# Side-chain choices for a minibinder against zebrafish ERCC-6-like

A site that mixes hydrophobic side chains, charged groups and the edge of a β-strand poses several chemical problems at once. A binder has to cover nonpolar surface without crowding it, while replacing the hydrogen bonds that polar groups would otherwise make with water. Here the site lies on the helicase ATP-binding domain of DNA excision repair protein ERCC-6-like from Danio rerio. Nothing was measured in a lab: every structure and every effect described is a computational prediction.

Target sequence: SLYRDGRKGGILADDMGLGKTIQVISFLSGMYDAELANHTLLVMPTSLIKNWVREFAKWTPGMRVKEFHGSSKTERNRNLERIQRKGGVIITTYQMLINNYEQLGSNGHREFKWDYVILDEAHKIKTSSTKTAKSAHAIPAKNRVLLTGTPVQNNLREMWALFDFACQG

Starting binder sequence: SRELKRRRLILAYNALQFFKRLVSGEIPSEPESGDEGESEEERRAREAKMPRQVQARYDRALREYRR

In silico complex, binder last:
Amino acid sequence: SLYRDGRKGGILADDMGLGKTIQVISFLSGMYDAELANHTLLVMPTSLIKNWVREFAKWTPGMRVKEFHGSSKTERNRNLERIQRKGGVIITTYQMLINNYEQLGSNGHREFKWDYVILDEAHKIKTSSTKTAKSAHAIPAKNRVLLTGTPVQNNLREMWALFDFACQG
Amino acid sequence: SRELKRRRLILAYNALQFFKRLVSGEIPSEPESGDEGESEEERRAREAKMPRQVQARYDRALREYRR
């Protein structure tokens, strides 16, 4: 029966998933379906790339998701161009952000504005928060979101500095 | 199918939860102000409208799942 499957009450408990990843993916999917967003830059530590790609494929296989990292400059450029032109999500790393922020914020000859720039686990990077914040701020965006797993008290000021730089306006 | 409806319900619920966390400030975020700077009243009105839209999608997904 439906109760035995937990589809009424148990759905909220068993099937919801409480991870940050599914919540972000679900939010983006809803915004894209409503045509309230079409371009997202999602930045994370390298170790999280495979998990995010897997989760997007699992929950929203119809969403266009491309990676911007790795050694092939040609592949990175093609992926970025495809997402900027057709919409979707670019998944990249903090190192790529720092090294390529000018490219990520442009569409060849002109400024490219993202609907969302989302930073995941920024407190885990080894690069200074100042360099990361400057790079992220240099990318035009309508919305900037900072995801953290757990606050690190000795890094709270650095994380809020990143947020302040993203909010210059 | 029932499995597709279940997936849609899970996605709708999680989108609603994420949005609520954005509005409450639990997830730090900054929307771009309007061209001349959005007033606090205008920002609050826009933010209040979005939860209703997201809630409505959740309510619809739940109704479809229950059918």
């Amino acid at each position: 029966s439906l109760y035995r499957d937990g589809r009424k009450g148990g759905i909220l408990a068993d099937d919801m998933g409480l991870g940050k990843t599914i919540q972000v993916i679900s939010f983006l999917s809803g915004m894209y379906d409503a045509e309230l967003a079409n371009h997202t830059l999602l930045v994370m530590p390298t170790s999280l790339i495979k998990n995010w790609v897997r989760e997007f494929a699992k929950w929203t296989p119809g969403m266009r998701v491309k990676e911007f990292h790795g050694s092939s400059k040609t592949e990175r450029n093609r992926n970025l161009e495809r997402i900027q032109r057709k919409g979707g999500v670019i998944i990249t790393t903090y190192q790529m952000l720092i090294n390529n922020y000018e490219q990520l914020g442009s569409n060849g000859h002109r400024e490219f504005k993202w609907d969302y720039v989302i930073l995941d686990e920024a407190h885990k990077i080894k690069t200074s928060s100042t360099k990361t914040a400057k790079s992220a701020h240099a990318i035009p965006a309508k919305n900037r979101v900072l995801l953290t797993g757990t606050p690190v008290q000795n890094n709270l000021r650095e994380m809020w500095a990143l947020f302040d730089f993203a909010c210059q306006g | 199918s029932r499995e597709l409806k279940r997936r849609r319900l899970i996605l709708a619920y999680n989108a609603l939860q994420f949005f609520k966390r954005l509005v409450s400030g639990e997830i730090p975020s900054e929307p771009e102000s309007g061209d001349e700077g959005e007033s606090e009243e205008e920002r609050r009105a826009r933010e209040a409208k979005m939860p209703r839209q997201v809630q409505a999608r959740y309510d619809r997904a739940l109704r479809e799942y229950r059918r």

The 67-residue binder lays its first helix against target residues including Q23, S26, F27 and W59. A loop and a short strand run alongside target K142 to L146, and a second helix approaches target M31 and L36. Each step makes one substitution in the binder and is compared with the template, meaning the best design so far.

Step 1. L11H, in the first helix, is predicted to be severely damaging. The leucine rests against target S26 and W59, whereas the histidine variant cannot be placed on the target with confidence. A polar imidazole is probably a poor replacement for an aliphatic group beside a tryptophan ring, although there are no reliable new contacts to inspect. The template keeps L11.

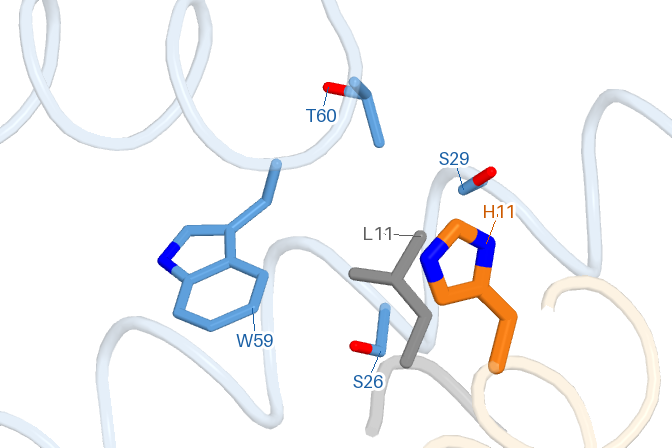
L11H near target S26, S29, W59 and T60, with the old side chain in gray, the new one in orange and target residues in blue. Dashes in these pictures mark polar contacts in a single prediction; only those that persist from model to model count as bonds in the text.

Step 2. A15H is predicted to be tolerated, with no real gain. Alanine at this first-helix position touches target S26, and histidine extends to F27 and G30 as well. Meanwhile, binder F19 loses target F27 and binder M50 loses target M31. The larger ring seems to redistribute packing more than add to it, and A15 stays.

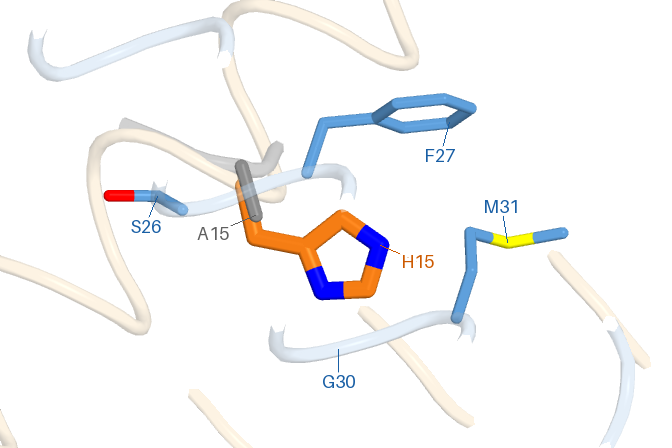
A15H beside target S26, F27, G30 and M31.

Step 3. R7A comes out far behind in the prediction. This first-helix arginine only grazes target K58 and W59, yet the alanine variant has no dependable docked arrangement. Such light contact does not explain so large an effect. The charge or length of arginine may help orient the helix, and the template retains it.

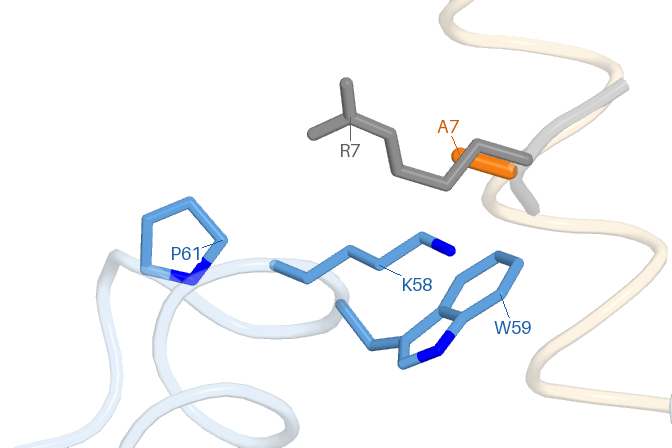
R7A, with the variant overlaid on the earlier design's pose, near target K58, W59 and P61.

Step 4. P51L, in the second helix, is strongly favored by the calculation. Neither residue makes lasting contact with the target. The binder shifts, parting its I10 from target D15 and its E30 from target C167, so new contacts do not account for the gain. Proline lacks the amide hydrogen used in helical hydrogen bonding, and leucine may let this helix take a more suitable shape. The variant becomes the template.

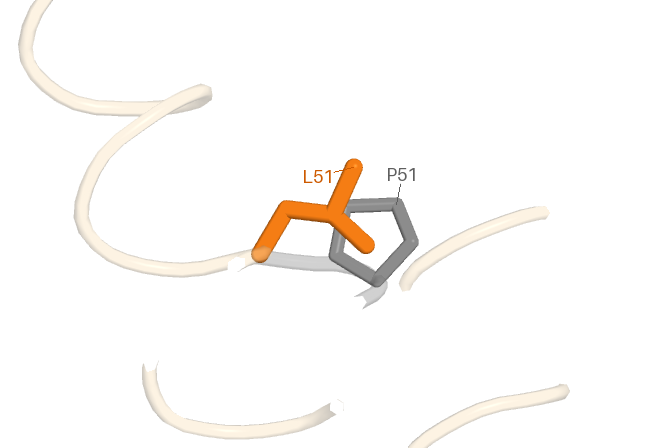
P51L, with no target residue near enough to be drawn.

Step 5. V54L comes out level with the template in the prediction. Valine on the second helix has no consistent target partner, while the longer leucine reaches target G30. Binder I10 also picks up target M16, and binder L11 picks up target T60. The added packing brings no clear benefit, so the substitution is not carried forward.

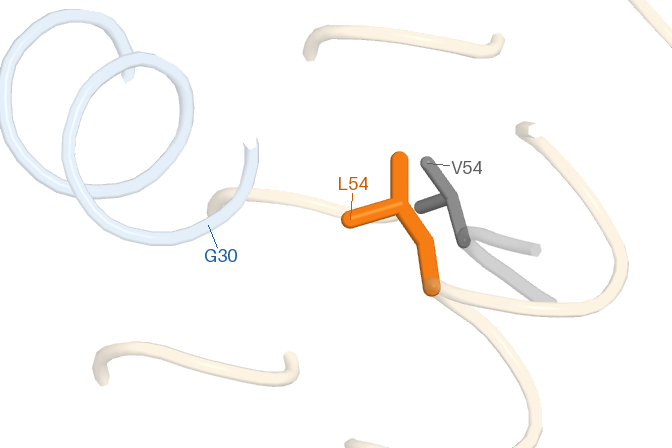
V54L next to target G30.

Step 6. F19A is predicted to improve binding. This first-helix position touches target F27 with either side chain. With alanine there, binder A15 gains a backbone hydrogen bond to target S26, binder K49 meets target L36, and binder M50 reaches target F27. The phenyl ring may have been keeping its neighbors from settling against the target. A19 joins L51 in the template.

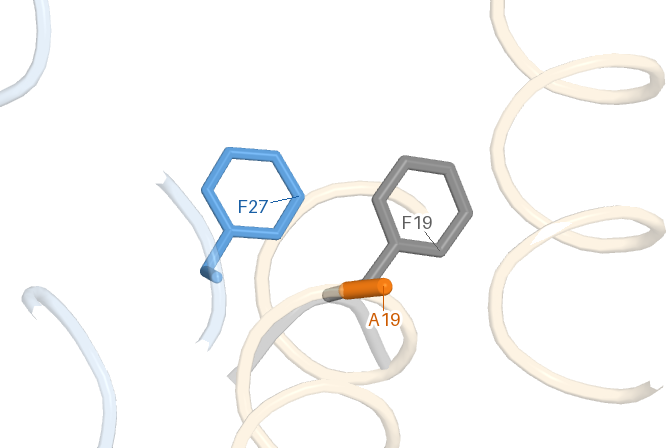
F19A beside target F27.

Step 7. E30M, in the binder's strand, leaves the prediction essentially unchanged. Glutamate lies against target H137 and hydrogen-bonds to it. Methionine exchanges that for nonpolar contact with target W160, and binder A15 gains target F27. Both versions keep the backbone hydrogen bond to target R144, which may be why the side chain matters little. E30 remains.

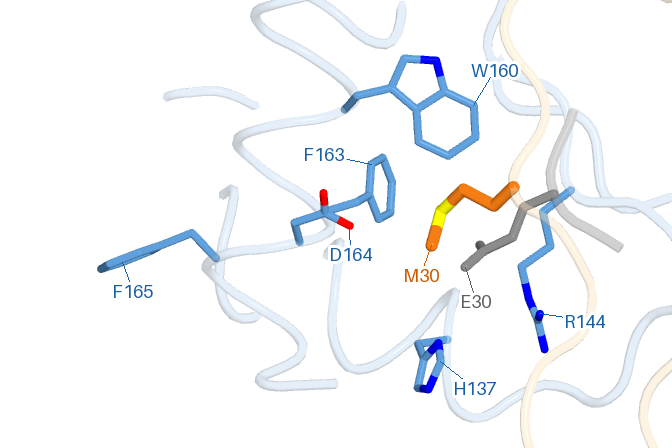
E30M among target H137, R144, W160 and F163.

Step 8. E32Q is predicted to be tolerated. In the loop after the strand, the salt bridge to target K113 becomes a hydrogen bond. Packing against target K142 is lost, but the backbone bond to it persists, and binder A15 gains target F27. A neutral amide apparently serves about as well as a carboxylate here. The template is unchanged.

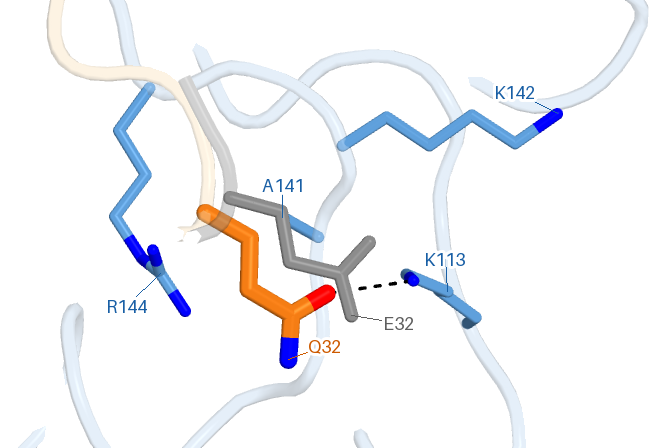
E32Q with target K113, A141, K142 and R144.

Step 9. V54L, now on the template carrying A19, comes out ahead in the prediction. Where valine has no stable contact, leucine covers target F27 and G30. As the binder repositions, its I10 gains target M159 and F163 and its L11 gains target T60. Hydrogen bonds from binder R7 to target W59 and binder L11 to target S26 drop out, as does binder N14's contact with target I22. Only F19A separates this background from that of step 5, suggesting that removing the ring gives leucine access to target F27. L54 enters the template.

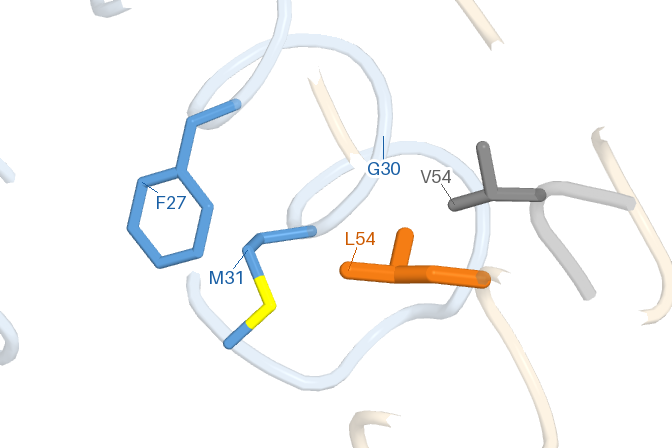
V54L near target F27, G30 and M31.

Step 10. E30M, repeated on this template, is neither favored nor disfavored by the calculation. Methionine leaves target H137 for W160, F163 and C167 while preserving the backbone bond to target R144. The binder moves, bringing its P28 onto target W160. Binder I10 loses target M159 and F163, and binder Y13 loses its hydrogen bond to target E158. Gains and losses may cancel, and E30 is kept.

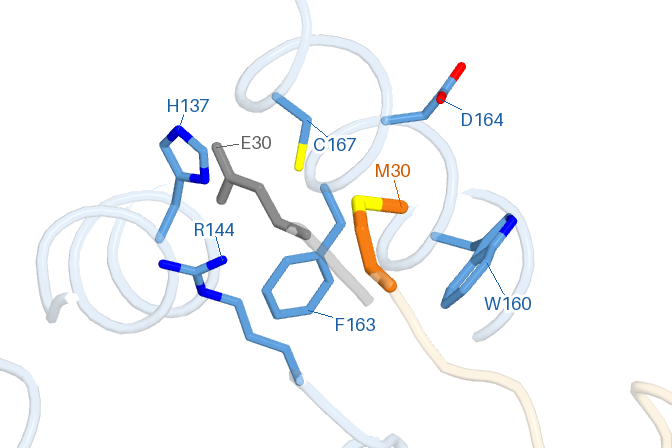
E30M with target H137, R144, W160, F163 and C167.

Step 11. Y65F makes no appreciable difference to predicted binding. Tyrosine near the end of the second helix leans on target F163, but phenylalanine, lacking the hydroxyl, finds no regular partner. The binder shifts and gives up the same I10 and Y13 contacts as in step 10, so that part of the interface appears adjustable. The template keeps Y65.

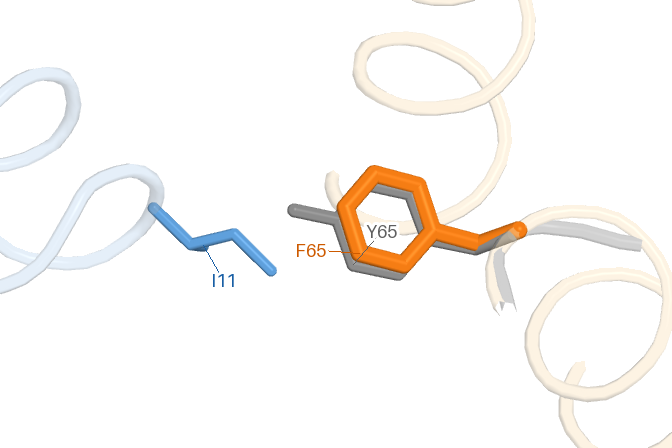
Y65F near target I11, with the old binder overlaid on the new pose.

Step 12. F18S is predicted to impair binding. From the first helix, phenylalanine fits among target Q23, V24, F27 and L147. Serine still touches target F27 and hydrogen-bonds to the backbone of target Q23, but no longer reaches the others. Binder R57 gains packing with target D33, while binder I10 and Y65 lose target F163. A new hydrogen bond probably cannot repay the loss of a well-enclosed hydrophobic ring. F18 stays.

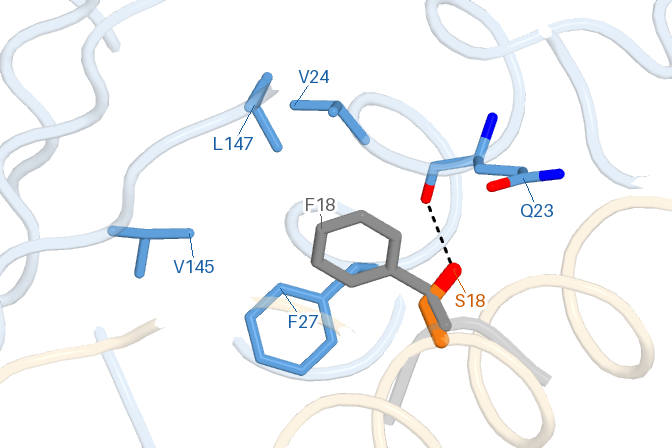
F18S among target Q23, V24, F27, V145 and L147.

Step 13. R21S is predicted to be tolerated. The first-helix arginine only brushes target Q23, N154 and N155, and serine makes no sustained contact. The binder shifts, again shedding the I10 and Y13 contacts lost in step 10, and the template stands. Compare step 3: shortening a lightly engaged arginine can have very different effects at different positions.

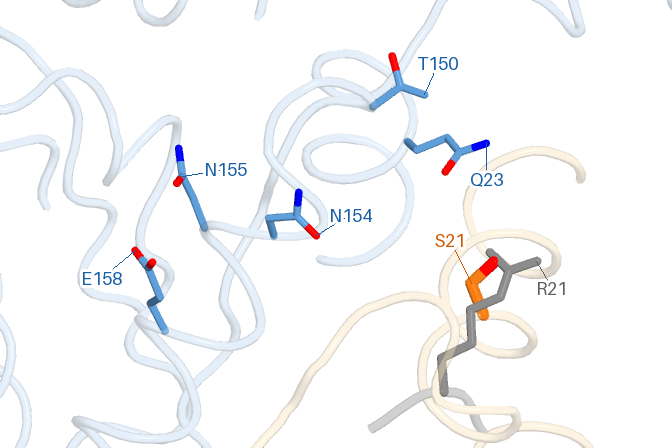
R21S near target Q23, N154, N155 and E158.

Step 14. P28F, in the loop before the strand, comes out about even in the prediction. The backbone hydrogen bond to target L146 survives, and the ring adds packing against target L146 and R157. However, binder E30 ends up near the like-charged target D164, binder R7 loses its bond to the backbone of target K58, and binder I10 leaves target M159 and F163. These changes in placement may offset the extra packing. P28 is retained.

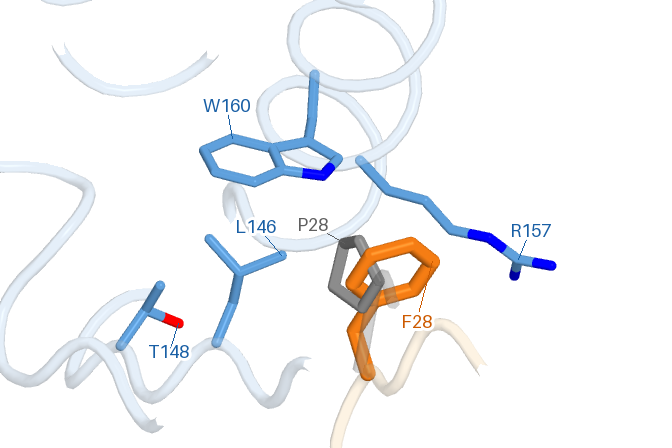
P28F beside target L146, T148, R157 and W160.

Step 15. E32Q, tried with L54 in place, is again neutral in the calculation. Glutamine replaces the salt bridge to target K113 with a hydrogen bond and keeps both packing and backbone pairing with target K142. Binder E30 loses packing with target H137, and binder Y65 with target F163. On both templates the negative charge seems dispensable, though E32 stays.

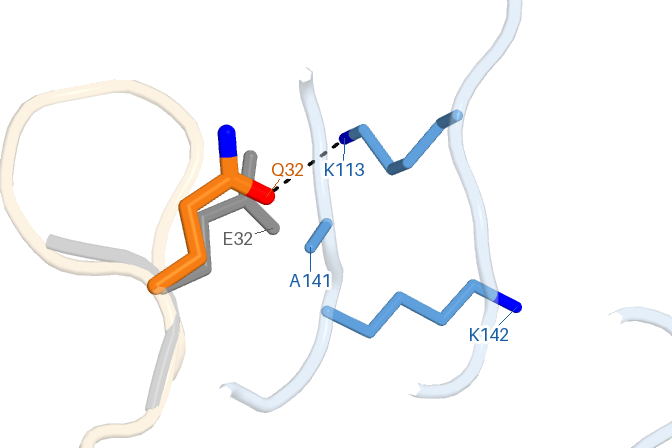
E32Q near target K113, A141 and K142, with the old binder overlaid on the new pose.

Step 16. P28I is predicted to be tolerated, without advantage. Isoleucine maintains the backbone bond to target L146 and adds side-chain contact with target L146 and L156. In the shifted complex, binder Y13 trades target E158 for M16, binder I10 leaves target M159 and F163, and binder E30 approaches the like-charged target D164. Three quite different residues fare alike here, suggesting that the shared backbone bond matters more than side-chain shape. The template keeps proline.

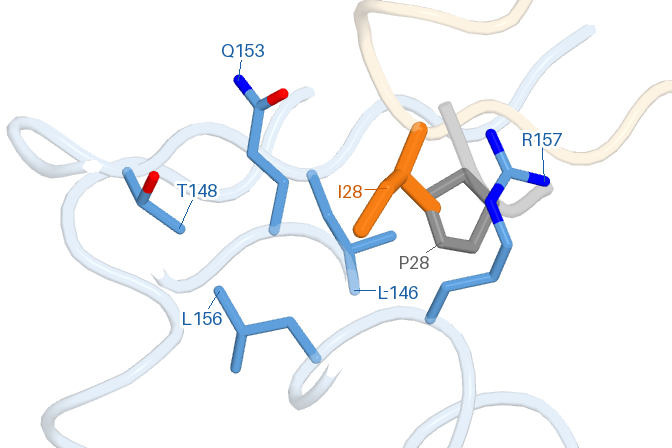
P28I with target L146, T148, L156 and R157.

Step 17. I27V has little effect on predicted binding. Both loop residues merely skim target V145, L146 and L147, so trimming one carbon probably uncovers little surface. Binder I10 and Y65 lose target F163 at no evident cost, which supports attributing the decline in step 12 to the missing ring itself. I27 remains.

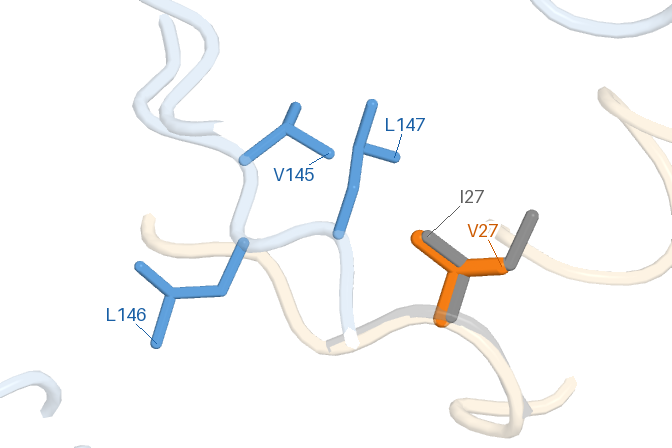
I27V near target V145, L146 and L147, with the old binder overlaid on the new pose.

Step 18. R6Q is on a par with the template in the prediction. Arginine, early in the first helix, lies against target F163, while glutamine has no persistent contact. The binder shifts, losing the I10 and Y13 contacts described in step 10 and forming a salt bridge from its E36 to target K113. The arginine's contact appears replaceable, but the substitution is not adopted.

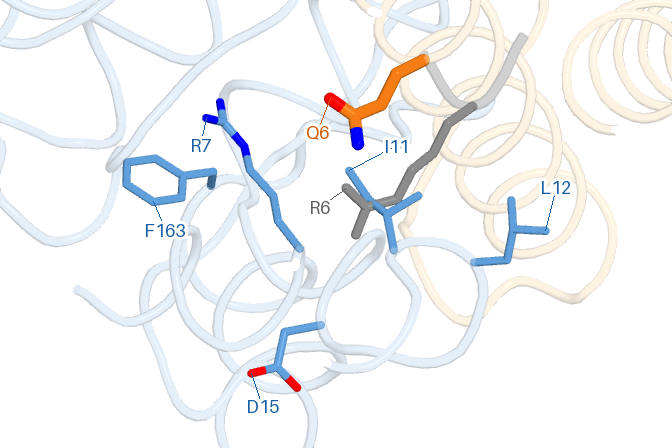
R6Q near the target's R7, I11, L12, D15 and F163.

Step 19. L22F is disfavored by the calculation. Leucine, late in the first helix, nestles against target F27 and V145. Phenylalanine loses that fit and makes only glancing contact with target Y116, N143 and V145. The binder shifts and loses the same I10 and Y13 contacts, but neutral steps do that too. The likelier cause is that a broad, rigid ring fits poorly in leucine's place. L22 stays.

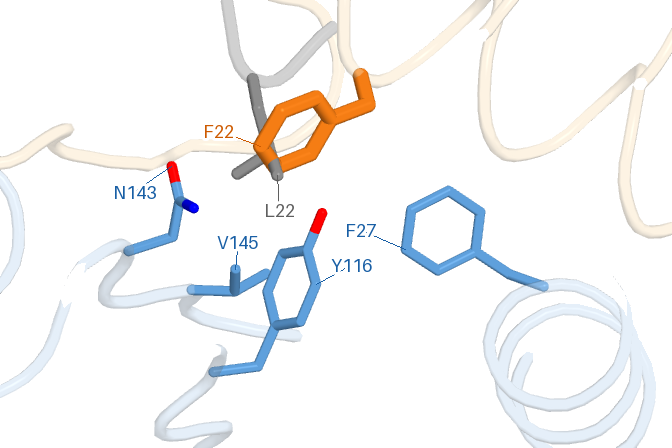
L22F among target F27, Y116, N143 and V145.

The best design overall is the template from step 9, which carries F19A, P51L and V54L. It comes out far ahead of the starting design in the prediction, and its interface is modelled with confidence.

Final binder sequence: SRELKRRRLILAYNALQFAKRLVSGEIPSEPESGDEGESEEERRAREAKMLRQLQARYDRALREYRR

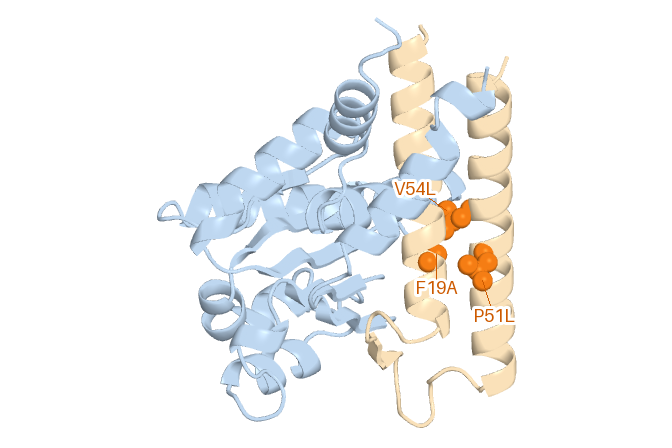
The final complex, with the target in pale blue, the binder in pale orange and the side chains changed by F19A, P51L and V54L as orange spheres.

The predictions favor a binder whose first helix presents well-fitted hydrophobic side chains: leucine at 11 against target S26, W59 and T60, phenylalanine at 18 among target Q23, V24, F27 and L147, and leucine at 22 against target F27 and V145. They also favor arginine at 7, which in the final model lies against target W59 and hydrogen-bonds to the backbone of target K58.

Around target F27, side-chain sizes appear to work together. The calculation prefers a small alanine at binder position 19, and favors leucine at 54 only once that alanine is present. In the second helix, it strongly prefers leucine to proline at 51, even without direct target contact.

Binder positions 28, 30 and 32 keep their backbone hydrogen bonds to target L146, R144 and K142 with every side chain tried, and none of those substitutions is predicted to help. Contacts around target E158, M159 and F163 likewise come and go with little computed effect. The binder choices that the predictions argue against are histidine at 11, alanine at 7, a small polar residue at 18, phenylalanine at 19 or 22, and proline at 51.